# Side-chain chemistry at an antibody interface with a Microvirga DUF6894 protein

The site on this DUF6894 domain-containing protein from Microvirga posed a mixed chemical problem. An apolar patch formed by strand and helix residues lay beside an acidic stretch, so a binder had to accommodate both hydrocarbon and carboxylates. Structures and outcomes alike were computed, not measured, with each binding verdict predicted from a modelled interface.

Target sequence: MAHCYFDVLNGKQVMRDDEGSEFDSLDTAVQGVARSAAEIGTDRLAKSDTSHVVIVVRDEQDQRACTVTASMKIDWHDQSPQTYHLWSA

Starting antibody Fv: VH: EVQLVESGGGVVQPGRSLRLSCAASGFYIFTLHMHWVRQAPGKGLEWVAVIEAATGTTYYADSVKGRFTISRDNSKSTLYLQMNNLRAEDTAVYYCARARTHRDRVTGLYSEILNYWGQGTLVTVSS VL: QSVLTQPPSVSAAPGQKVTISCSGSSSNIGRSYVSWYQQLPGTAPKLLIYDDNKRRSGIPDRFSGSKSGTSATLGITGLQTGDEADYYCGTYDSSIKGYVFGGGTKLTVL

The two are predicted to dock like this:
């Protein structure tokens, strides 16, 4: 049994969990929030080419037990050859 | 500040479907257990469904099992209740509620507290 | 029928005391803490008492809760006309792995 708090950092927004929830284990909680971080990150990526979502999992002693990070980006490639050359004179 | 706002209620015929939404602000919907609770006109509160924090595990009252589905969209911080094959007895005000959960390490007793409620949305099922 | 049993109504004069009972079983009240909810006419329920006997912030101490075995009690002293409402007990039930409520008690202040 584990009591966990989930603080969500999404861009410059920070939302602290002051309530907490009860789980069978820390692993169960972490696996669940990992899926959630990915879901948020995917939606954000579709809107802005980059996403960085961090969920801090705190335990009953208010200590950081785990940090879940989902970072994603879309790299658009320029078709112009003058920005990437492999030869010389 | 925490706010819950239900929407999607209306008048529908028996056998039809309706999807309710509950928009959450001040927290991310996946971080806490979320419930739907309904109240038929002139009647008491009836628990409908829960989706658990993090894991997304769901449980349902027997009266709605197989017909209703609770779900959430974590990116929109929104809770849903998909209601299929609606019956007259499903007529009610539907509330979403956020729950605090804890197991007391000394007593072993479980705590689940519906400490935030929306204002509700009315569903009327009639011909 | 509600899973938890409450009297359908209680009444008393202003300034007096009432109690509202809530009877359950070993799968709910016997293994889980009880909450009490107040519902004023036309409004959503709000939490009054949690964990059997703890008041939510801002709830006056004339509201109290207690539990013995599989029964819980809400006590209200110094009754005021503004206390007229429906009152519900609620708790987790391990047999359904979900939440349950009492049938509600209408309080009338005469």
């Amino acid at each position: 049994m584990a009591h966990c708090y989930f603080d969500v950092l999404n861009g410059k927004q920070v939302m602290r969990d002051d309530e907490g929830s009860e789980f069978d284990s820390l692993d169960t909680a972490v696996q669940g929030v990992a899926r959630s971080a990915a879901e948020i990150g995917t939606d954000r990526l579709a809107k802005s080419d980059t996403s960085h979502v961090v969920i801090v999992v705190r335990d009953e002693q208010d200590q950081r037990a785990c940090t879940v990070t989902a970072s994603m980006k879309i790299d658009w490639h320029d078709q112009s050859p003058q920005t990437y050359h492999l030869w010389s004179a | 500040e925490v706010q819950l706002v239900e929407s999607g209620g209306g008048v529908v015929q028996p056998g039809r479907s309706l999807r309710l939404s509950c928009a959450a602000s001040g927290f991310y919907i996946f971080t806490l257990h979320m419930h739907w609770v309904r109240q038929a006109p002139g009647k008491g509160l009836e628990w409908v469904a829960v989706i658990e924090a993090a894991t997304g595990t769901t449980y349902y009252a027997d009266s709605v099992k197989g017909r209703f589905t609770i779900s959430r969209d974590n990116s929109k911080s929104t809770l849903y209740l998909q209601m299929n094959n609606l019956r007259a007895e499903d007529t009610a005000v539907y509330y979403c509620a956020r729950a605090r959960t804890h197991r007391d390490r000394v007593t072993g007793l479980y705590s689940e507290i519906l400490n935030y409620w929306g204002q509700g949305t009315l569903v009327t099922v009639s011909s | 029928q509600s899973v938890l049993t409450q009297p359908p109504s209680v009444s008393a004069a202003p300034g007096q005391k009432v109690t509202i009972s809530c009877s359950g079983s070993s799968s709910n009240i016997g293994r889980s803490y009880v909450s009490w909810y107040q519902q004023l006419p036309g409004t959503a329920p709000k939490l009054l008492i949690y964990d059997d006997n703890k008041r939510r912030s801002g709830i006056p101490d004339r509201f109290s809760g207690s539990k013995s075995g599989t029964s819980a009690t809400l006590g209200i002293t110094g009754l005021q006309t503004g206390d007229e409402a429906d009152y519900y007990c609620g708790t987790y039930d391990s047999s359904i792995k979900g939440y349950v409520f009492g049938g509600g008690t209408k309080l009338t202040v005469l």

The prefixes H: and L: mark the antibody's heavy and light chains, each numbered sequentially; unprefixed residues belong to the target. Each mutant was built on, and compared with, the best design so far, called the incumbent.

## The apolar patch and its border

The first mutant combined H:Y28L, H:T101L and H:R105K and was predicted to impair binding severely. In CDR-H1, H:Y28 had rested on V8, M15 and I40 and hydrogen-bonded to N10. In CDR-H3, H:T101 had bonded to the E22 backbone, while H:R105 formed salt bridges with E22 and E60. The mutant could not be placed reliably, leaving the cause unresolved, and the starting design remained the incumbent.

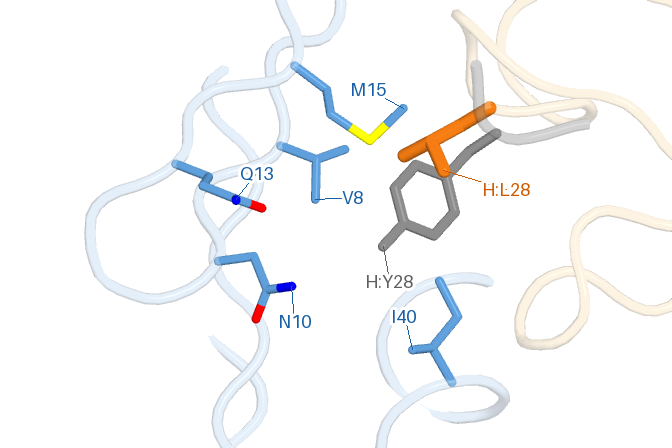
H:Y28L near V8, N10, M15 and I40, with the old side chain gray, the new one orange and target residues blue. Only one of the repeated predictions is pictured each time, with dashes for its possible hydrogen bonds; only those that persist from model to model count as bonds in the text.

H:Y28Q with H:F30L and H:A53F came out far behind in the prediction. H:F30 had lain against V8, V33, S36, I40 and I55, and H:A53 in CDR-H2 against F23. Losing the CDR-H1 rings or crowding F23 could explain the result, but no dependable structure emerged.

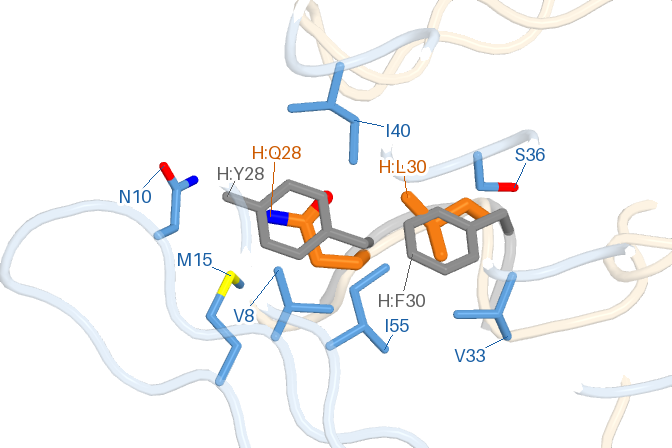
H:F30L and H:Y28Q beside V8, M15, V33, I40 and I55.

The edits H:T31V, H:L32R and H:H102R were predicted to improve binding. H:L32 had merely leaned on E19, whereas arginine formed salt bridges with D17 and E19, lay against G20 and hydrogen-bonded to S21. H:V31 retained F6 and added a backbone bond to S21, and H:R102 kept its predecessor's contact with target histidine H3. Placing a cation among carboxylates was the likeliest benefit, though it was not isolated. This mutant became the incumbent.

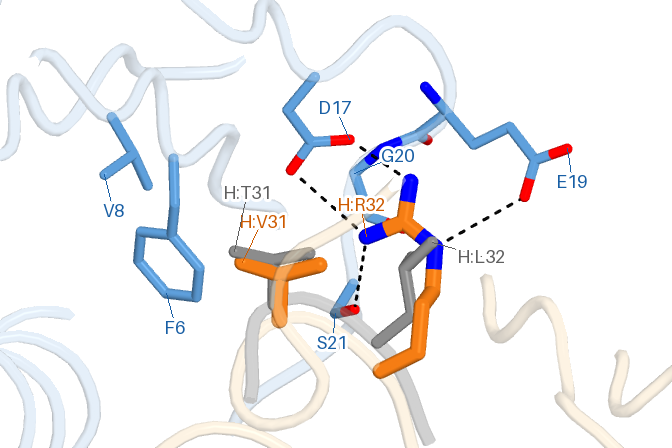
H:L32R and H:T31V with F6, D17, E19, G20 and S21.

A large drop in predicted affinity followed H:F30M and H:A53L, with no trustworthy binding mode. Methionine lacked the flat ring that had covered V8, I40 and I55, and leucine may have been too bulky beside F23. Either explanation would also fit the earlier edits at these positions.

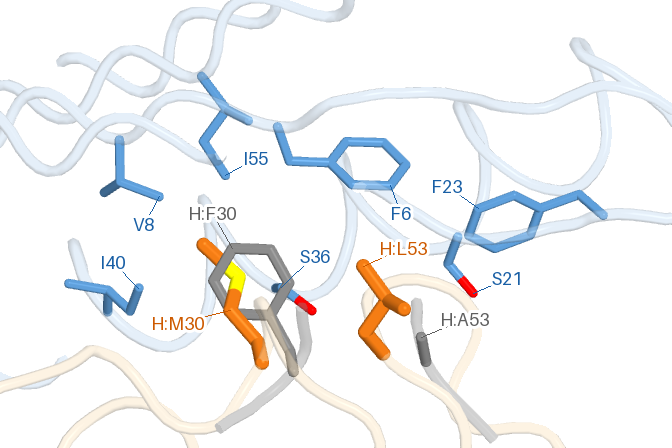
H:F30M and H:A53L near V8, F23, I40 and I55.

Together, H:V31T, H:A54V and H:T55V were expected to enhance affinity, and they were carried forward. H:V54 kept alanine's contacts with F6, F23 and G32 and also reached V33, suggesting that it filled spare apolar space. H:F30 now met F6 too, although H:V55 only grazed T28, where threonine had packed. The restored H:T31 preserved the F6 contact and the backbone bond to S21, so neither required valine.

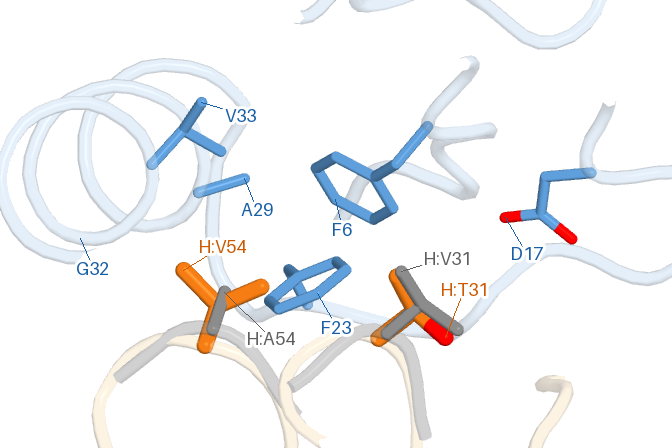
H:A54V and H:V31T among F6, F23, G32 and V33.

## CDR-H3 at the E22 and E60 edge

H:M34V plus H:R105P was predicted to diminish binding sharply. Neither side chain at H:34 engaged the target steadily, but proline gave up the packing of H:R105 on M1 and its salt bridges with E22 and E60. H:R102 paired with E60 instead, apparently without making up the loss.

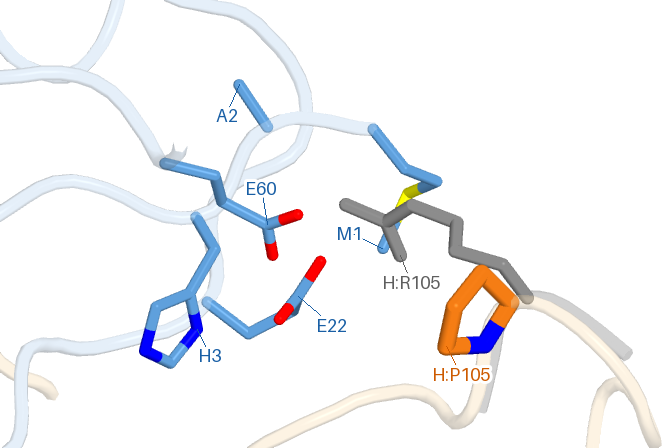
H:R105P near M1, E22 and E60.

The mutant carrying H:R102S, H:R103L and H:R105E fell far behind in the prediction. H:L103 preserved arginine's packing on M1 and E22 and its backbone bond to E22. H:S102, however, only skimmed target H3 and E22, and H:E105 set a negative charge near E60. Stripping cations from a loop that faced acids probably contributed.

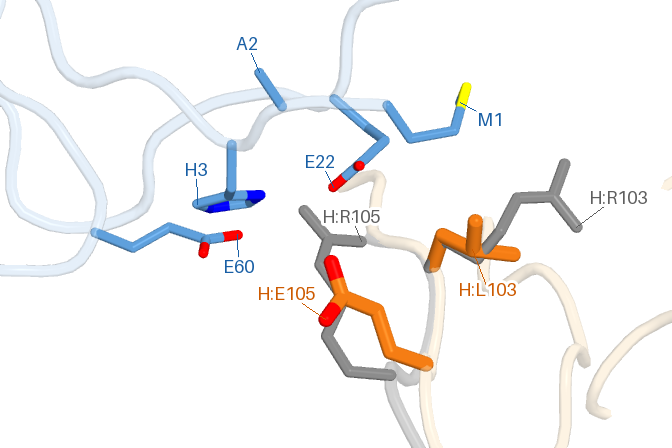
H:R105E and H:R103L beside M1, E22 and E60.

## CDR-H1 and CDR-H3 across the site

Predicted binding was greatly impaired by H:Y28S, H:R32K and H:E52K. Serine scarcely reached V8 and M15 and lost I40 and N10. H:K32 kept the salt bridges with D17 and E19, but bonded to the G20 backbone instead of S21; H:52 had no steady contact before or after. Framework residue H:D73 also approached the like-charged D43, hinting that the antibody had shifted.

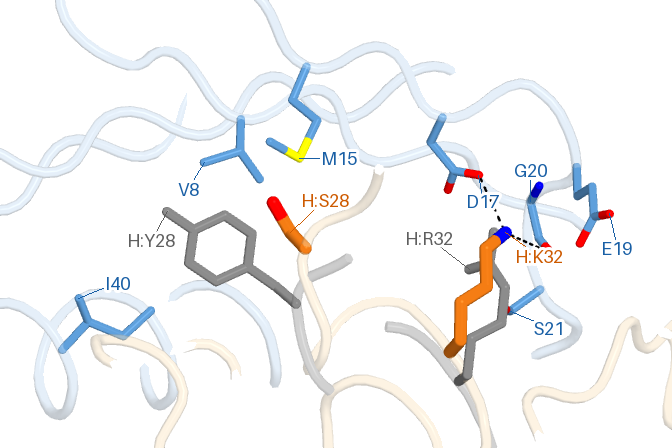
H:R32K and H:Y28S with V8, M15, D17, E19 and I40.

H:Y28T and H:R105Q together were expected to reduce affinity considerably. Threonine retained only V8 of the tyrosine's partners, and neutral glutamine brushed E60 without replacing the salt bridges. The apolar patch and the acidic edge were disturbed at once, so their shares could not be separated.

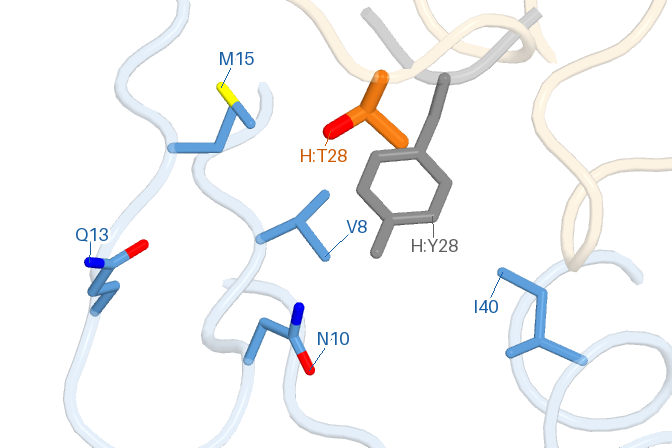
H:Y28T near V8, N10, M15 and I40.

With H:Y28H, H:R102P and H:R103N, the design came out far behind in the prediction and had no credible pose. A smaller, more polar ring replaced the tyrosine on V8, M15 and I40, and the arginines lying on M1, E22 and target H3 were removed. Proline may also have distorted CDR-H3.

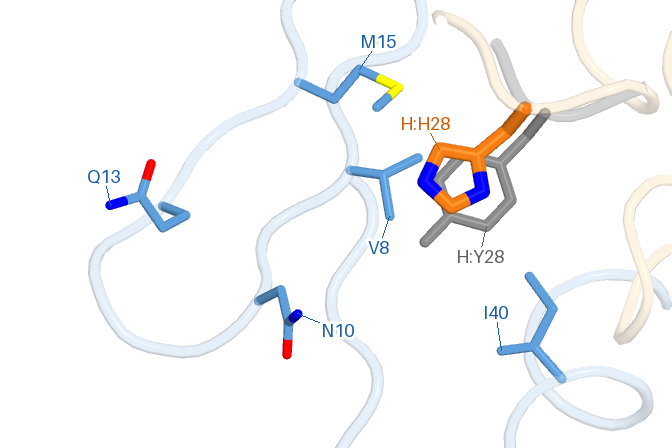
H:Y28H beside V8, M15 and I40.

The pair H:R32T and H:N115S was predicted to diminish binding greatly. Short, neutral threonine lost the salt bridges with D17 and E19 and only grazed S21, while serine in CDR-H3 lost asparagine's hydrogen bond to E19. The result suggested that these carboxylates needed partners long enough to reach them.

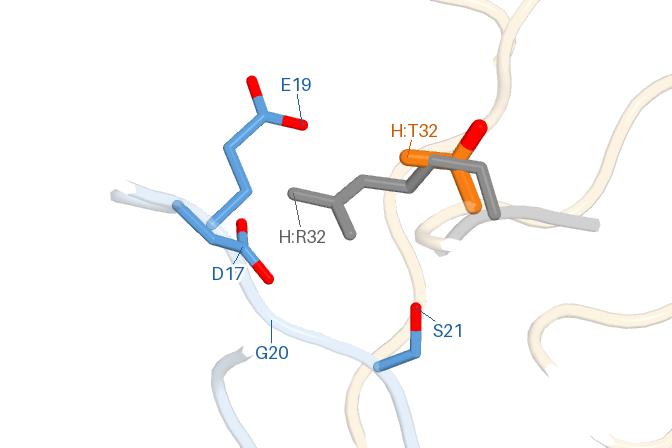
H:R32T facing D17, E19, G20 and S21.

Combining H:G26K, H:F27L and H:R105E brought a steep fall in expected affinity. H:26 and H:27 were marginal neighbours of M15 both before and after, although their edits could have altered the shape of CDR-H1. The clearer change was again at H:105, where attraction to E60 gave way to likely repulsion.

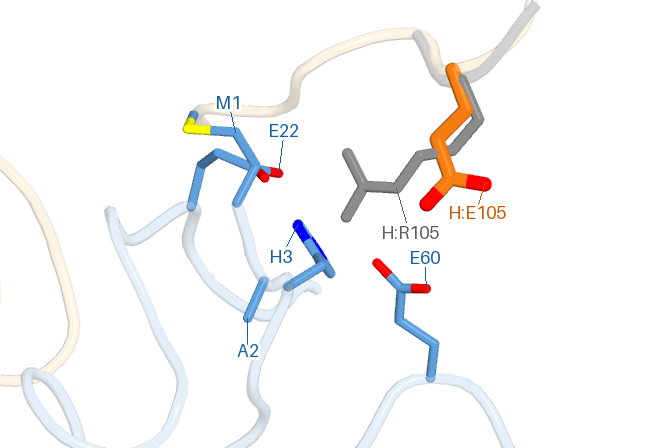
H:R105E near M1, E22 and E60.

H:V55L with H:R105T was likewise predicted to impair binding heavily. Leucine, like valine, stayed peripheral, skimming T28 and now G32. H:T105 lost steady contact with the target, and H:R102 again took up E60. H:F30 and H:T31 both lost F6, so the disturbance extended to the apolar patch.

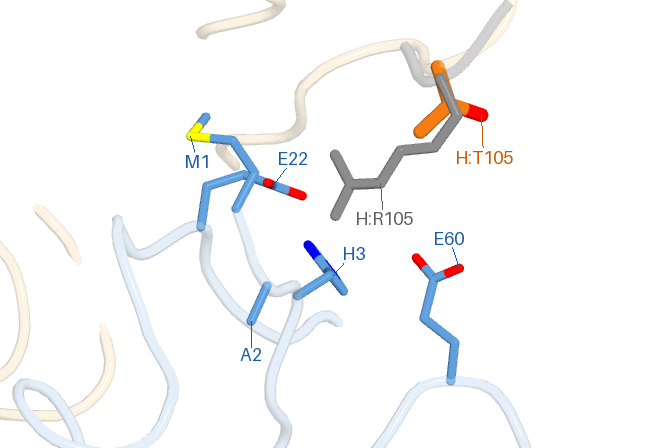
H:R105T with M1, E22 and E60.

H:R32Q, H:R105K and L:R31S came out behind in the prediction, though by a more moderate margin. H:Q32 offered only a hydrogen bond to D17, and H:K105 kept the E60 salt bridge but lost E22 and M1. H:R102 gained bonds to Y5 and E60, while L:31 made no steady contact in either form. These partial replacements may have cushioned the loss.

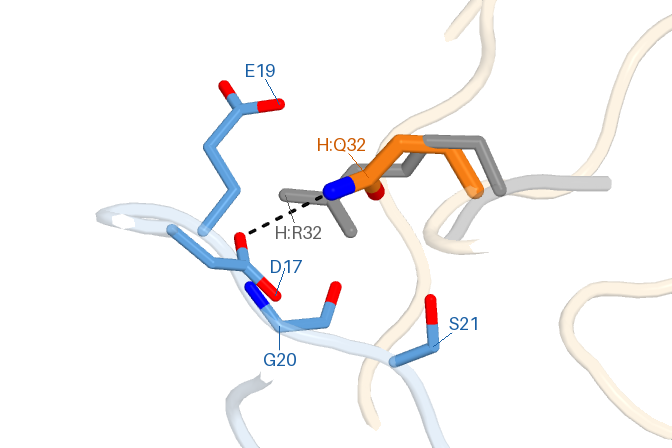
H:R32Q facing D17, E19, G20 and S21.

## CDR-H1 and its neighbouring loops

H:H33N and H:E52R were predicted to boost binding, and this mutant became the incumbent. Neither position touched the target steadily before or after; the contact gained was H:Y110 against E22. Contacts thus explained little. Exchanging a negative charge for a positive one may have suited the acidic target, or the edits may have settled the loops. Lysine at H:52 had been in an unfavorable mutant, but alongside disruptive interface edits.

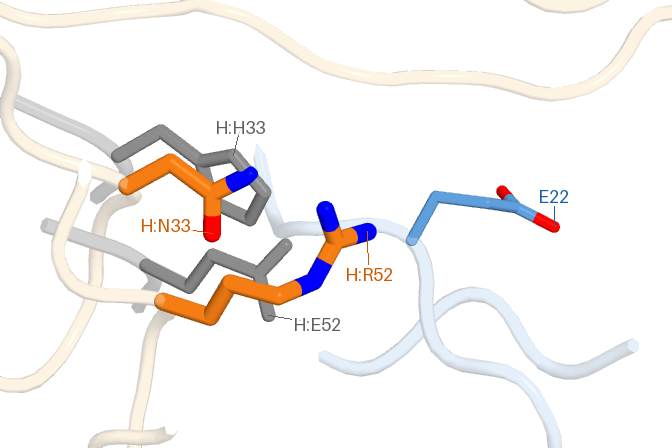
H:E52R and H:H33N, shown with E22.

Affinity was expected to fall markedly with H:R32K, H:R98G and H:T101M. Lysine maintained the salt bridges with D17 and E19 but lost G20 and S21. Glycine removed the H:R98 salt bridge with E19, and methionine exchanged threonine's bond to the E22 backbone for glancing contacts. A new hydrogen bond from H:Y116 to E19 apparently could not compensate.

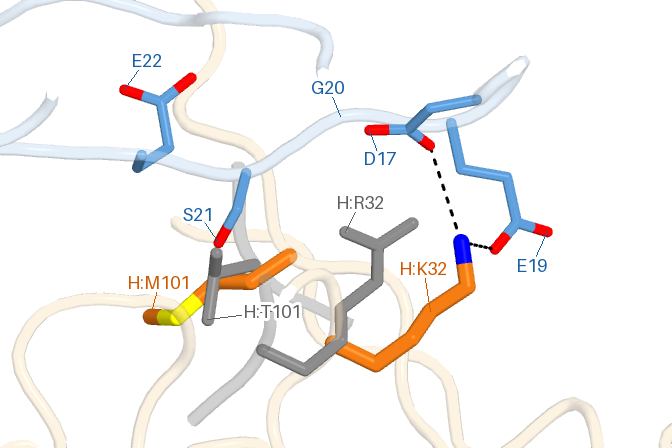
H:R32K and H:T101M along D17, E19, G20, S21 and E22.

H:Y28S and H:R32K, this time without other edits, came out far behind in the prediction. Serine held V8 but lost M15 and I40, and lysine bonded to D17 and the G20 backbone but lost E19 and S21. H:D73 again neared D43. This pair was therefore sufficient for a large predicted loss without H:E52K.

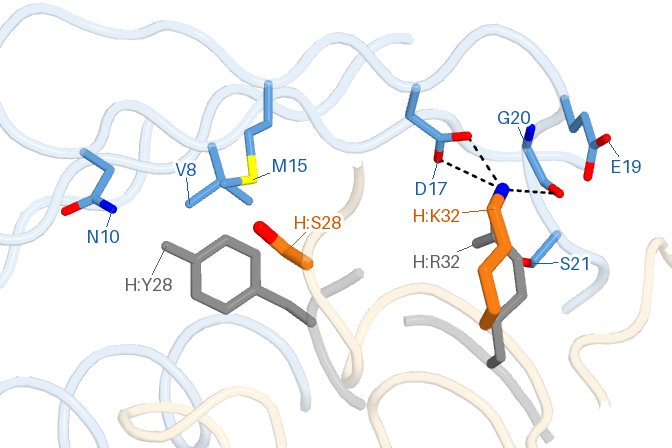
H:R32K and H:Y28S with V8, M15, D17, E19 and S21.

H:F30Y and H:R102E were predicted to diminish binding substantially. Tyrosine kept S36, I40 and I55 but lost F6 and V8, perhaps because its hydroxyl fitted poorly in the apolar patch. H:E102 still lay against target H3, but brought negative charge to a loop facing E22 and E60. Either edit could have been responsible.

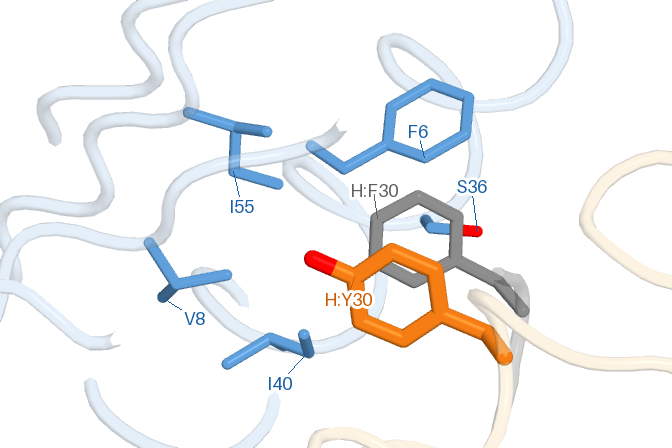
H:F30Y among F6, V8, S36, I40 and I55.

## What the target favored

The best design overall was the incumbent established by H:H33N and H:E52R, which also carried H:L32R, H:A54V, H:T55V and H:H102R. It came out far ahead of the start in the prediction, with a confidently modelled interface.

Final sequence: VH: EVQLVESGGGVVQPGRSLRLSCAASGFYIFTRNMHWVRQAPGKGLEWVAVIRAVVGTTYYADSVKGRFTISRDNSKSTLYLQMNNLRAEDTAVYYCARARTRRDRVTGLYSEILNYWGQGTLVTVSS VL: QSVLTQPPSVSAAPGQKVTISCSGSSSNIGRSYVSWYQQLPGTAPKLLIYDDNKRRSGIPDRFSGSKSGTSATLGITGLQTGDEADYYCGTYDSSIKGYVFGGGTKLTVL

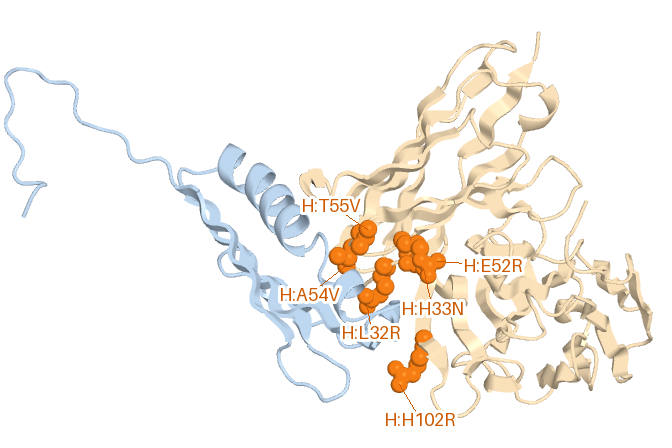
The whole final complex, with the target pale blue, the binder pale orange and side chains differing from the start as orange spheres.

Because edits always came in groups, preferences at single positions remained inferences. On the apolar patch, the predictions favored tyrosine at H:28 over V8, M15 and I40, and phenylalanine at H:30 against F6, V8, I40 and I55. Compact side chains suited the neighbouring surface: alanine at H:53 on F23, and valine at H:54 reaching V33.

Along the acidic stretch, they favored long cations, with H:R32 spanning D17 and E19, H:R98 on E19, and H:R105 bridging E22 and E60. Lysine reproduced arginine's contacts only in part. Hydrogen bonds from H:T31 to S21, and from H:T101 and H:R103 to E22, completed this side. The changes to avoid, by these predictions, were replacing the CDR-H1 aromatics at H:28 and H:30, enlarging H:53, removing the salt-bridging arginines, and placing acidic side chains near E22 and E60.